The target was an acyl carrier protein from Streptomyces: MTYHELTEMLATRFGVARDRMRPEATFTDVGLESLAVAELSVIVSEHTEGDTELLPSMSLASAAAAC

The starting binder was an antibody Fv: VH: QVQLVQSGSELKKPGASVKVSCKASGYTSTRYLIHWVRQAPGQGLEWMGWINVDTGETTYADDFKGRFVFSLDTSVSTAYLQISSLKAEDTAVYYCARSLVGSYTFRYWGQGTLVTVSS VL: DIVMTQSPLSLPVTPGEPASISCKSSQSVFDPRLNMQELAWYLQKPGQSPQLLIYWGDERRSGVPDRFSGSGSGTDFTLKISRVEAEDVGVYYCKQGYKGIAFGQGTKLEIK

Structure prediction before any mutation:
Amino acid sequence: MTYHELTEMLATRFGVARDRMRPEATFTDVGLESLAVAELSVIVSEHTEGDTELLPSMSLASAAAAC
Amino acid sequence: QVQLVQSGSELKKPGASVKVSCKASGYTSTRYLIHWVRQAPGQGLEWMGWINVDTGETTYADDFKGRFVFSLDTSVSTAYLQISSLKAEDTAVYYCARSLVGSYTFRYWGQGTLVTVSS
Amino acid sequence: DIVMTQSPLSLPVTPGEPASISCKSSQSVFDPRLNMQELAWYLQKPGQSPQLLIYWGDERRSGVPDRFSGSGSGTDFTLKISRVEAEDVGVYYCKQGYKGIAFGQGTKLEIK
């Protein structure tokens, strides 16, 4: 999953403001709590047909690379 | 890649018990559910319930609360369906299927196990 | 419990023609937590296990031909096959996963 694909998903599905997103920001930095990040993990895992676990402490860049 | 391989067909008499296995392979995570689905001859699919592979927690559909028990052996990545006090109406193909916890999409299915209950 | 009702139950189709299968739920299957429809479509070919075609109402599983499409929301869902091929023969099931899990009765698609 590319960084841009991830940020589009965050903006459209989770309502994250685009100006809050940057590669070094964490999910916590952009206002996502652990429950929301767990829900995002499910969505990403289904889209990638993988088994990705995202954590609130991950940067957006690291999360996109993990997918 | 993920595969679910079930145990072979069973021929049983009424009142006996049967234990069907579903071995998962090609895996890395335990964050998933194993569902059991029944299909009687010539009939549709009927969801029986699930077991959480990570926690061992179970949920049974109302019609399957009783003689149907789900269990795990995590050392061999295997889920089990046990049916006690078998009746002729238990004759069916039993499938296992896998979904993620939190998303109930059955992406992977076992090949099915025919259980025949006959006098 | 959410009851899933499919129509038609039997669907004879000439090869190359479109097919459409309806699935209606007794309650909405929209999950506001995940912002998605907990609705999937499965095909069971003769003598085989069911296989996933469509999830979340309209998402195709990787490897499923684009002649298969899903649509709908809430309580009303449709699976469409734009041009039926011989390999599409089997029984199609919708399934909800929002409150418990329940399958539709199945729609048997046959070549006539």

The site centred on the target's helical stretch from Glu39 to His47 and the following loop, bearing Glu49 and Asp51. Heavy CDR-H3 met Glu46 and Glu49, while light CDR-L1 lay against Glu39 and Ile43. Antibody residues are marked heavy or light and numbered sequentially along each chain; unmarked residues are the target's. Nothing was measured in a lab: every structure and outcome was a computed prediction.

## Variant 1

The heavy T105S, light R33K variant was predicted to be a worse binder than the start. Heavy Thr105 had grazed Glu46, and light Arg33 had rested on Glu39. Both edits were conservative, yet no reliable pose emerged to explain the loss.

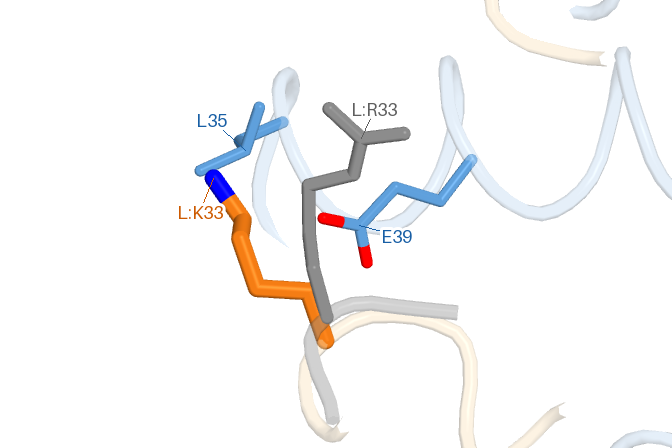
Light R33K is shown near target Leu35 and Glu39, with the old side chain gray, the new one orange and target residues blue. These views use one predicted model apiece and draw its polar contacts as dashes; the description keeps to bonds found in a majority of the models.

## Variant 2

Heavy T105I and light N35S together enhanced predicted binding, giving a new working design. Heavy Ile105 packed against Glu46, which threonine had only brushed, plausibly because isoleucine offers more surface to glutamate's methylene groups. Light Ser35 gave up a faint contact with Arg13.

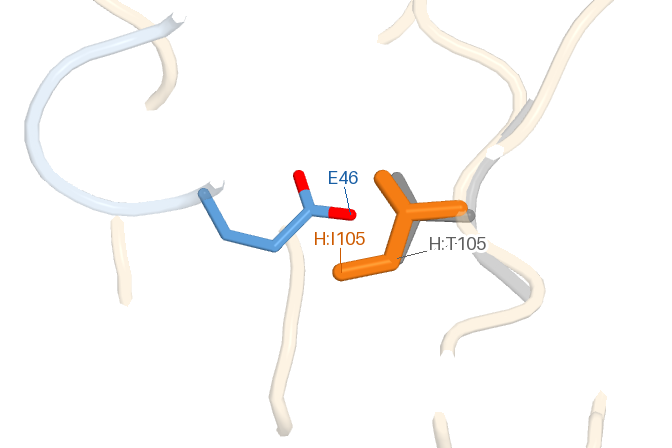
Heavy T105I is shown beside target Glu46.

## Variant 3

With heavy Y32K, light L34I and light S35N, the modelled binder engaged the target less strongly than the working design did. Heavy Lys32 gained a salt bridge to Asp51, but heavy Arg31 lost its own, so one cation may simply have replaced another. Light Ile34 still covered Glu39 and Ile43, and light Asn35 made no lasting contact.

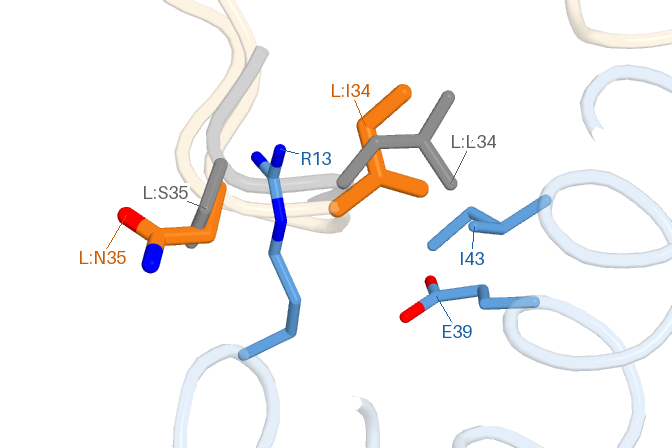
Light L34I and S35N are shown with target Arg13, Glu39 and Ile43.

## Variant 4

The heavy Y32W, heavy L100R and light R33S variant was a worse binder in the prediction. Heavy Arg100, in CDR-H3, added salt bridges to Glu46 and Asp51 and hydrogen bonds to the target backbone. However, heavy Ser29 and Arg31 lost Asp51, light Ser33 hardly reached Glu39, and heavy Trp32 found no steady partner. Those losses may have outweighed the gains.

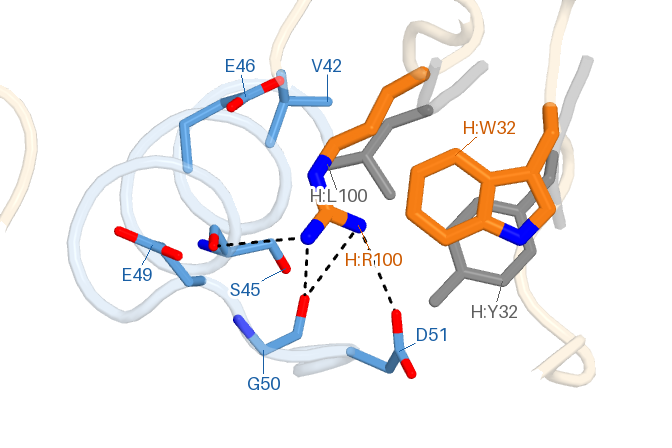
Heavy L100R and Y32W are shown with target Ser45, Glu46, Gly50 and Asp51.

## Variant 5

Heavy T28S with light L34I, Y55F and E59W diminished predicted binding. Of the old residues, only light Leu34 had made substantial contact, at Glu39 and Ile43. The variant could not be placed with confidence, leaving the cause open.

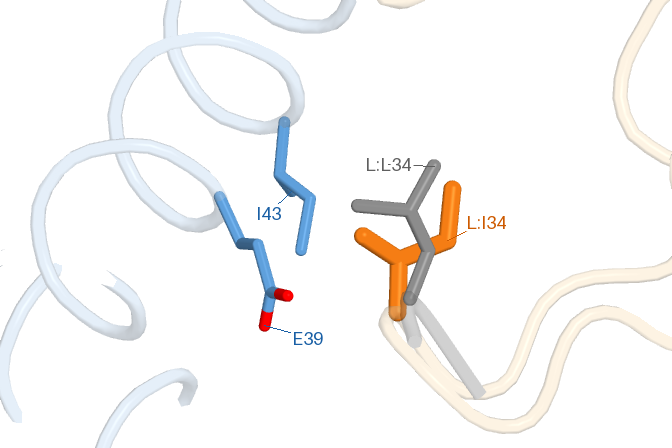
Light L34I is shown near target Glu39 and Ile43.

## Variant 6

With heavy R31H, heavy L100T and light R33K, expected binding was far weaker than the working design's. No dependable pose formed. Histidine, being mostly neutral, would poorly replace the bridge from heavy Arg31 to Asp51, and threonine offers less packing than heavy Leu100 had against Ser45 and Glu46.

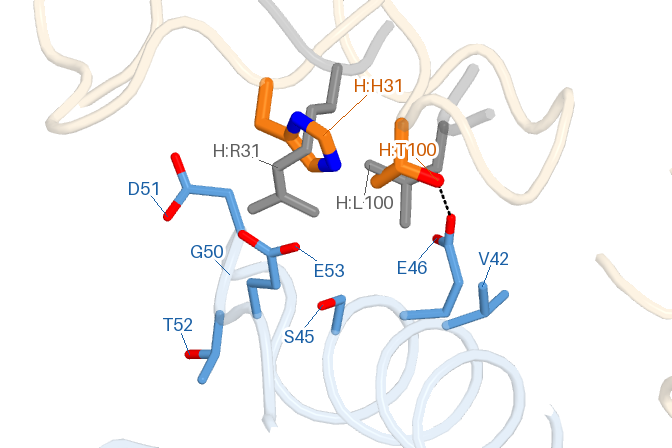
Heavy L100T and R31H are shown with target Ser45, Glu46, Asp51 and Glu53.

## Variant 7

The variant combining heavy T28V and I105Y with light L34Y and R61F was predicted to be a far worse binder. Tyrosines replaced aliphatic side chains that had fitted against Glu46, Glu39 and Ile43. Crowding was possible, but the pose was too uncertain to tell.

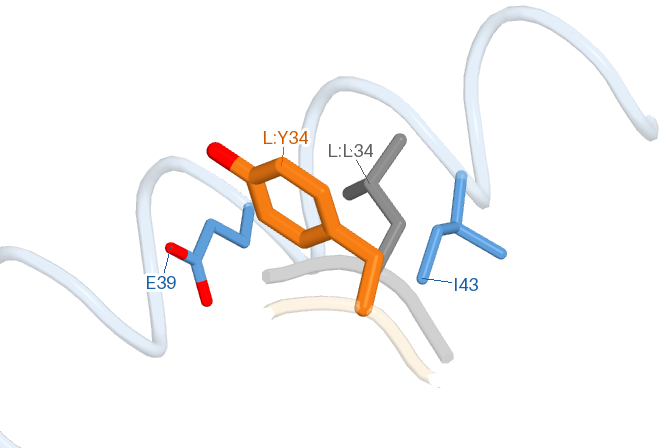
Light L34Y is overlaid on the earlier pose near target Glu39 and Ile43.

## Variant 8

Heavy L100R with light L34I, S35N and E59Y enhanced computed binding, and all four edits were carried forward. In a shifted pose, heavy Arg100 kept leucine's packing on Ser45 and Glu46, while reaching Asp51 and the Gly50 backbone. Arginine's long stem and charged tip suit such an acidic patch. Light Tyr59 packed on Met9 and His47, where glutamate had only skimmed Arg13. Light Ile34 held Ile43, and light Asn35 grazed Arg13.

Heavy L100R had also appeared in losing variant 4, so its companions evidently mattered.

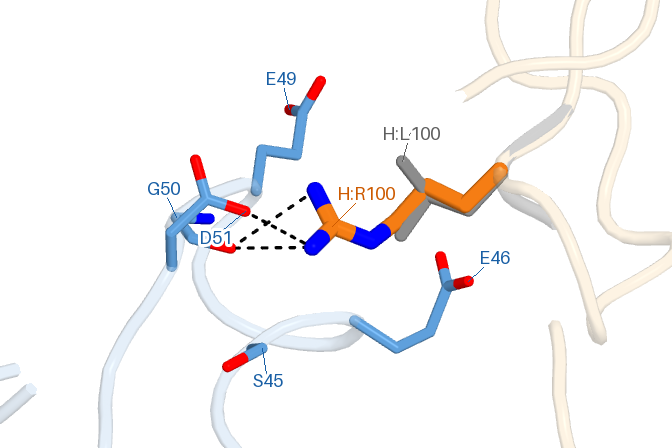
Heavy L100R is shown with target Ser45, Glu46, Gly50 and Asp51, the old binder overlaid on the new pose.

## Variant 9

The light E38L, W56E and R61K variant was predicted to engage the target more strongly, and became the working design. Light Trp56, in CDR-L2, had covered Ile43, Glu46 and His47. As the pose shifted again, light Glu56 formed a salt bridge with Arg13 and a hydrogen bond with His47, suggesting that this corner of an acidic site welcomed negative charge. Light Leu38 made no steady contact, and light Lys61 just brushed Glu49.

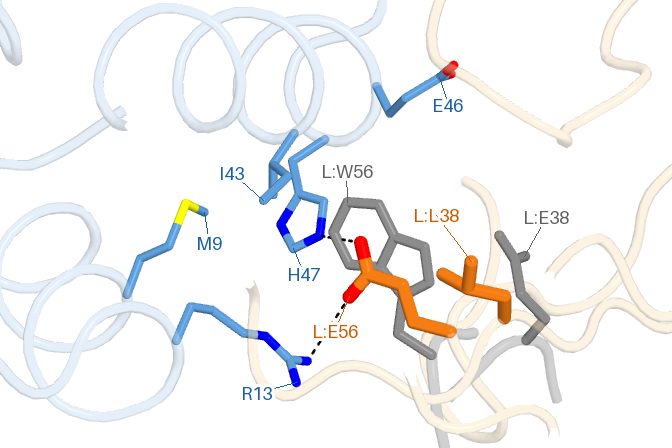
Light W56E and E38L are shown with target Arg13, Ile43, Glu46 and His47.

## Variant 10

Heavy Y32K with light F30Y and D31L gave a better predicted binder, and all three were kept. Heavy Tyr32 had by now been hydrogen bonding to Asp51; lysine made that a salt bridge. Neither light edit contacted the target consistently, and some CDR-L1 packing was lost. Heavy Y32K had been part of losing variant 3, so any benefit probably depended on the changed surroundings.

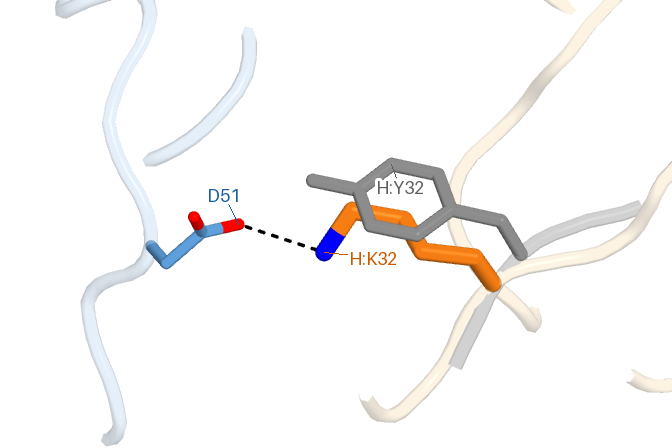
Heavy Y32K is shown beside target Asp51.

## Variant 11

Heavy T28S with light E56R and S62I sharply diminished predicted binding, leaving no trustworthy pose. Heavy Thr28 had hydrogen bonded to Asp51, and light Glu56 had paired with Arg13. Arginine facing Arg13 would be expected to repel, though that edit was not tested alone.

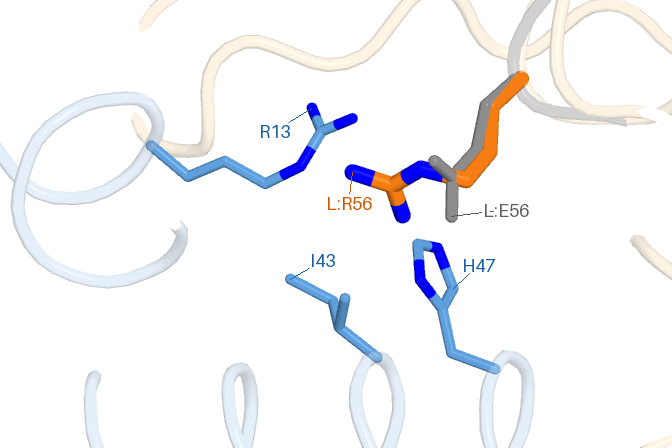
Light E56R is overlaid on the earlier pose near target Arg13, Ile43 and His47.

## Variant 12

With heavy G102Y and light N35G, Y55L and S62D, the binder was predicted to engage far less strongly. Light Tyr55, a framework residue, had packed on Glu46 and His47 and hydrogen bonded to the Glu46 backbone; leucine lacks both ring and hydroxyl. Light Asn35 had bonded to Thr12 and Arg13. Without a credible pose, the blame could not be divided.

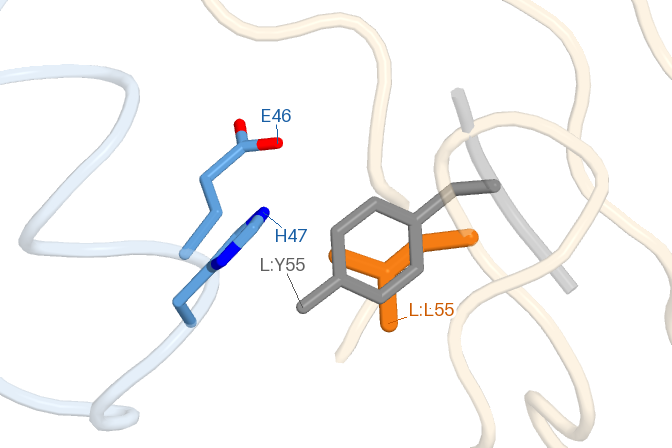
Light Y55L is shown with target Glu46 and His47.

## Variant 13

Heavy K32Y and R100L with light E56W and Y59E restored four starting residues and made a far worse predicted binder. Their salt bridges to Asp51, Glu46 and Arg13 vanished, as did their packing on His47. Heavy Ser29 and Arg31 regained Asp51, apparently without compensating. This supported the four replaced residues as a group.

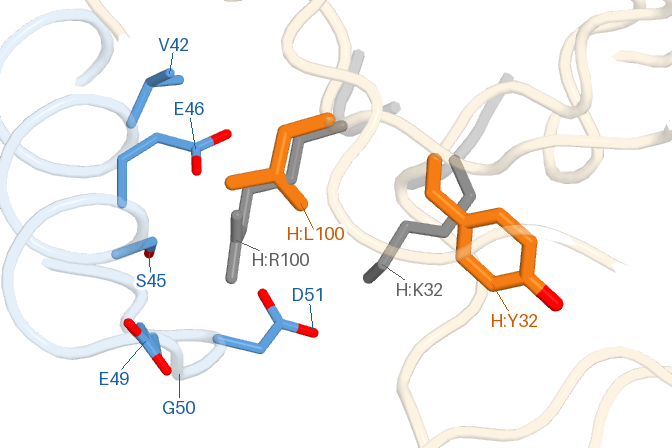
Heavy R100L and K32Y are shown with target Ser45, Glu46, Gly50 and Asp51.

## Variant 14

Heavy K32W, heavy R100Y and light R33K greatly diminished modelled binding. The pose shifted, and both aromatics touched Asp51 without the former charge pairing. Heavy Tyr100 made many contacts, including Ser41 and Val42, but heavy Ser103, Ile105 and Arg107 lost interactions with Glu46. Light Lys33 paired with Glu33, where arginine had held Glu39. New contacts seemingly could not replace the hold on Glu46.

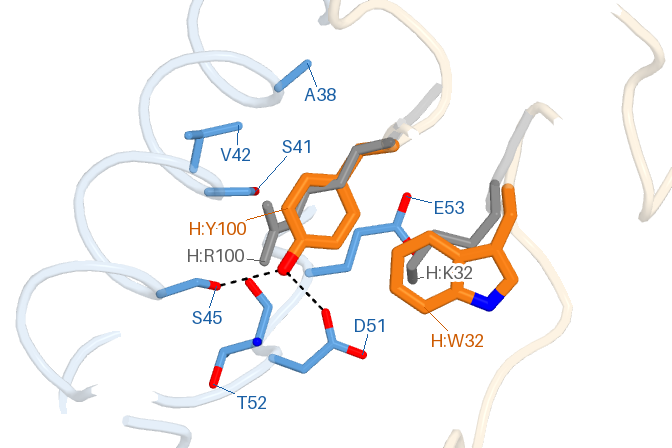
Heavy R100Y and K32W are shown with target Ser41, Val42, Ser45 and Asp51, the old binder overlaid on the new pose.

## Variant 15

The heavy R100Y, light I34F and light E56W variant was expected to engage the target far less strongly. It adopted a different pose, with heavy Tyr100 again near Ser41 and Val42. Light Phe34 left Arg13 and Phe14 for Leu32, Glu33 and Ala36, while light Trp56 spread over Met9, Phe14 and Ile43. Broad aromatic packing appeared a poor trade for the lost salt bridges.

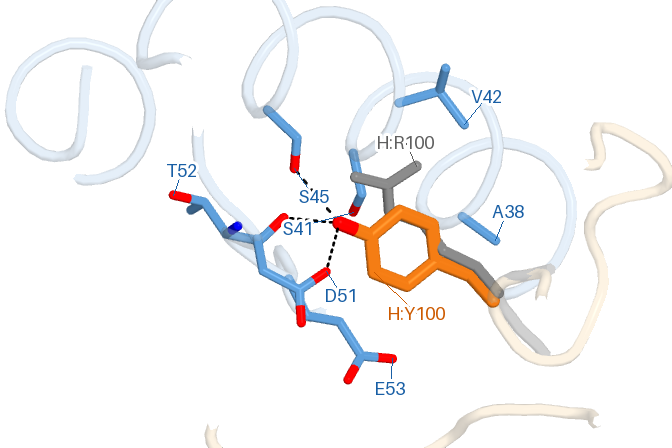
Heavy R100Y is shown with target Ser41, Val42, Ser45 and Asp51, the old binder overlaid on the new pose.

## Variant 16

Heavy R107E with light N35T and Y59G produced a far worse predicted binder, with no convincing pose. Heavy Arg107 had bridged Glu46 and Glu49, so glutamate there probably brought repulsion. Glycine also removed the ring with which light Tyr59 had covered His47.

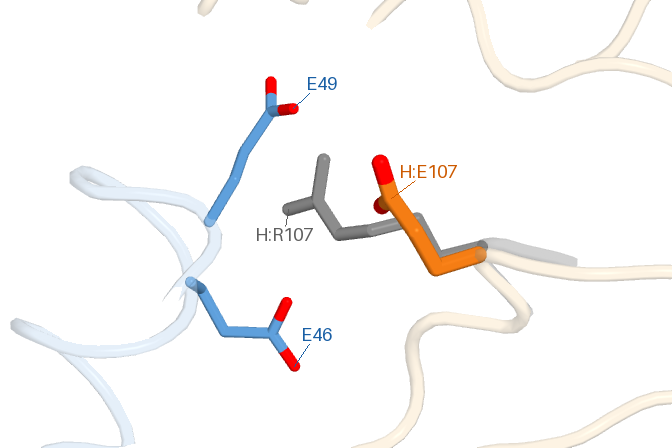
Heavy R107E is overlaid on the earlier pose near target Glu46 and Glu49.

## What this target wanted

The best design was variant 10, predicted to bind far better than the start and with a confidently modelled interface: VH: QVQLVQSGSELKKPGASVKVSCKASGYTSTRKLIHWVRQAPGQGLEWMGWINVDTGETTYADDFKGRFVFSLDTSVSTAYLQISSLKAEDTAVYYCARSRVGSYIFRYWGQGTLVTVSS VL: DIVMTQSPLSLPVTPGEPASISCKSSQSVYLPRINMQLLAWYLQKPGQSPQLLIYEGDYRKSGVPDRFSGSGSGTDFTLKISRVEAEDVGVYYCKQGYKGIAFGQGTKLEIK

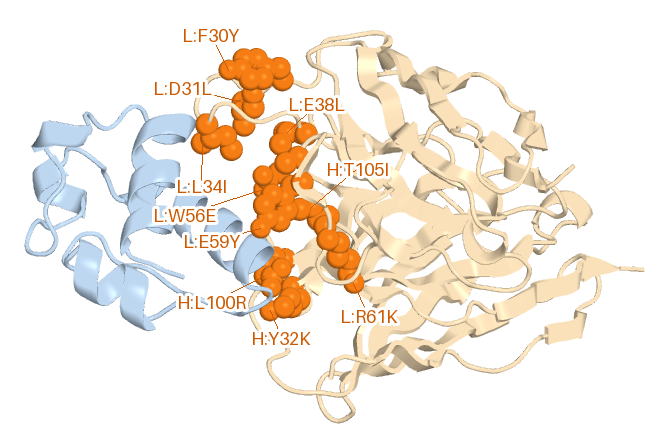
The whole final complex is shown with the target pale blue, the binder pale orange and the side chains that differ from the start as orange spheres.

Since edits always came in groups, individual roles remained inferences. The predictions favored cations facing the acidic patch: heavy Arg100 at Glu46 and Asp51, heavy Arg107 at Glu46 and Glu49, and, in that setting, heavy Lys32 at Asp51. Heavy Ser103 added a hydrogen bond to Glu46, and heavy Ile105 added aliphatic packing.

On the light chain, they favored an acid, light Glu56, facing Arg13 and His47, with the rings of light Tyr55 and Tyr59 against His47. Light Arg33 paired with Glu39, while light Ile34, Asn35 and Met36 supplied packing and hydrogen bonds around Thr12, Arg13, Phe14 and Ile43.

The predictions disfavored variants that reversed the charge at heavy 107 or light 56, put bulky aromatics at heavy 100 or light 34, or replaced light Arg33 or Tyr55. Overall, they favored matching each local charge and keeping hold of Glu46 over simply adding contact area.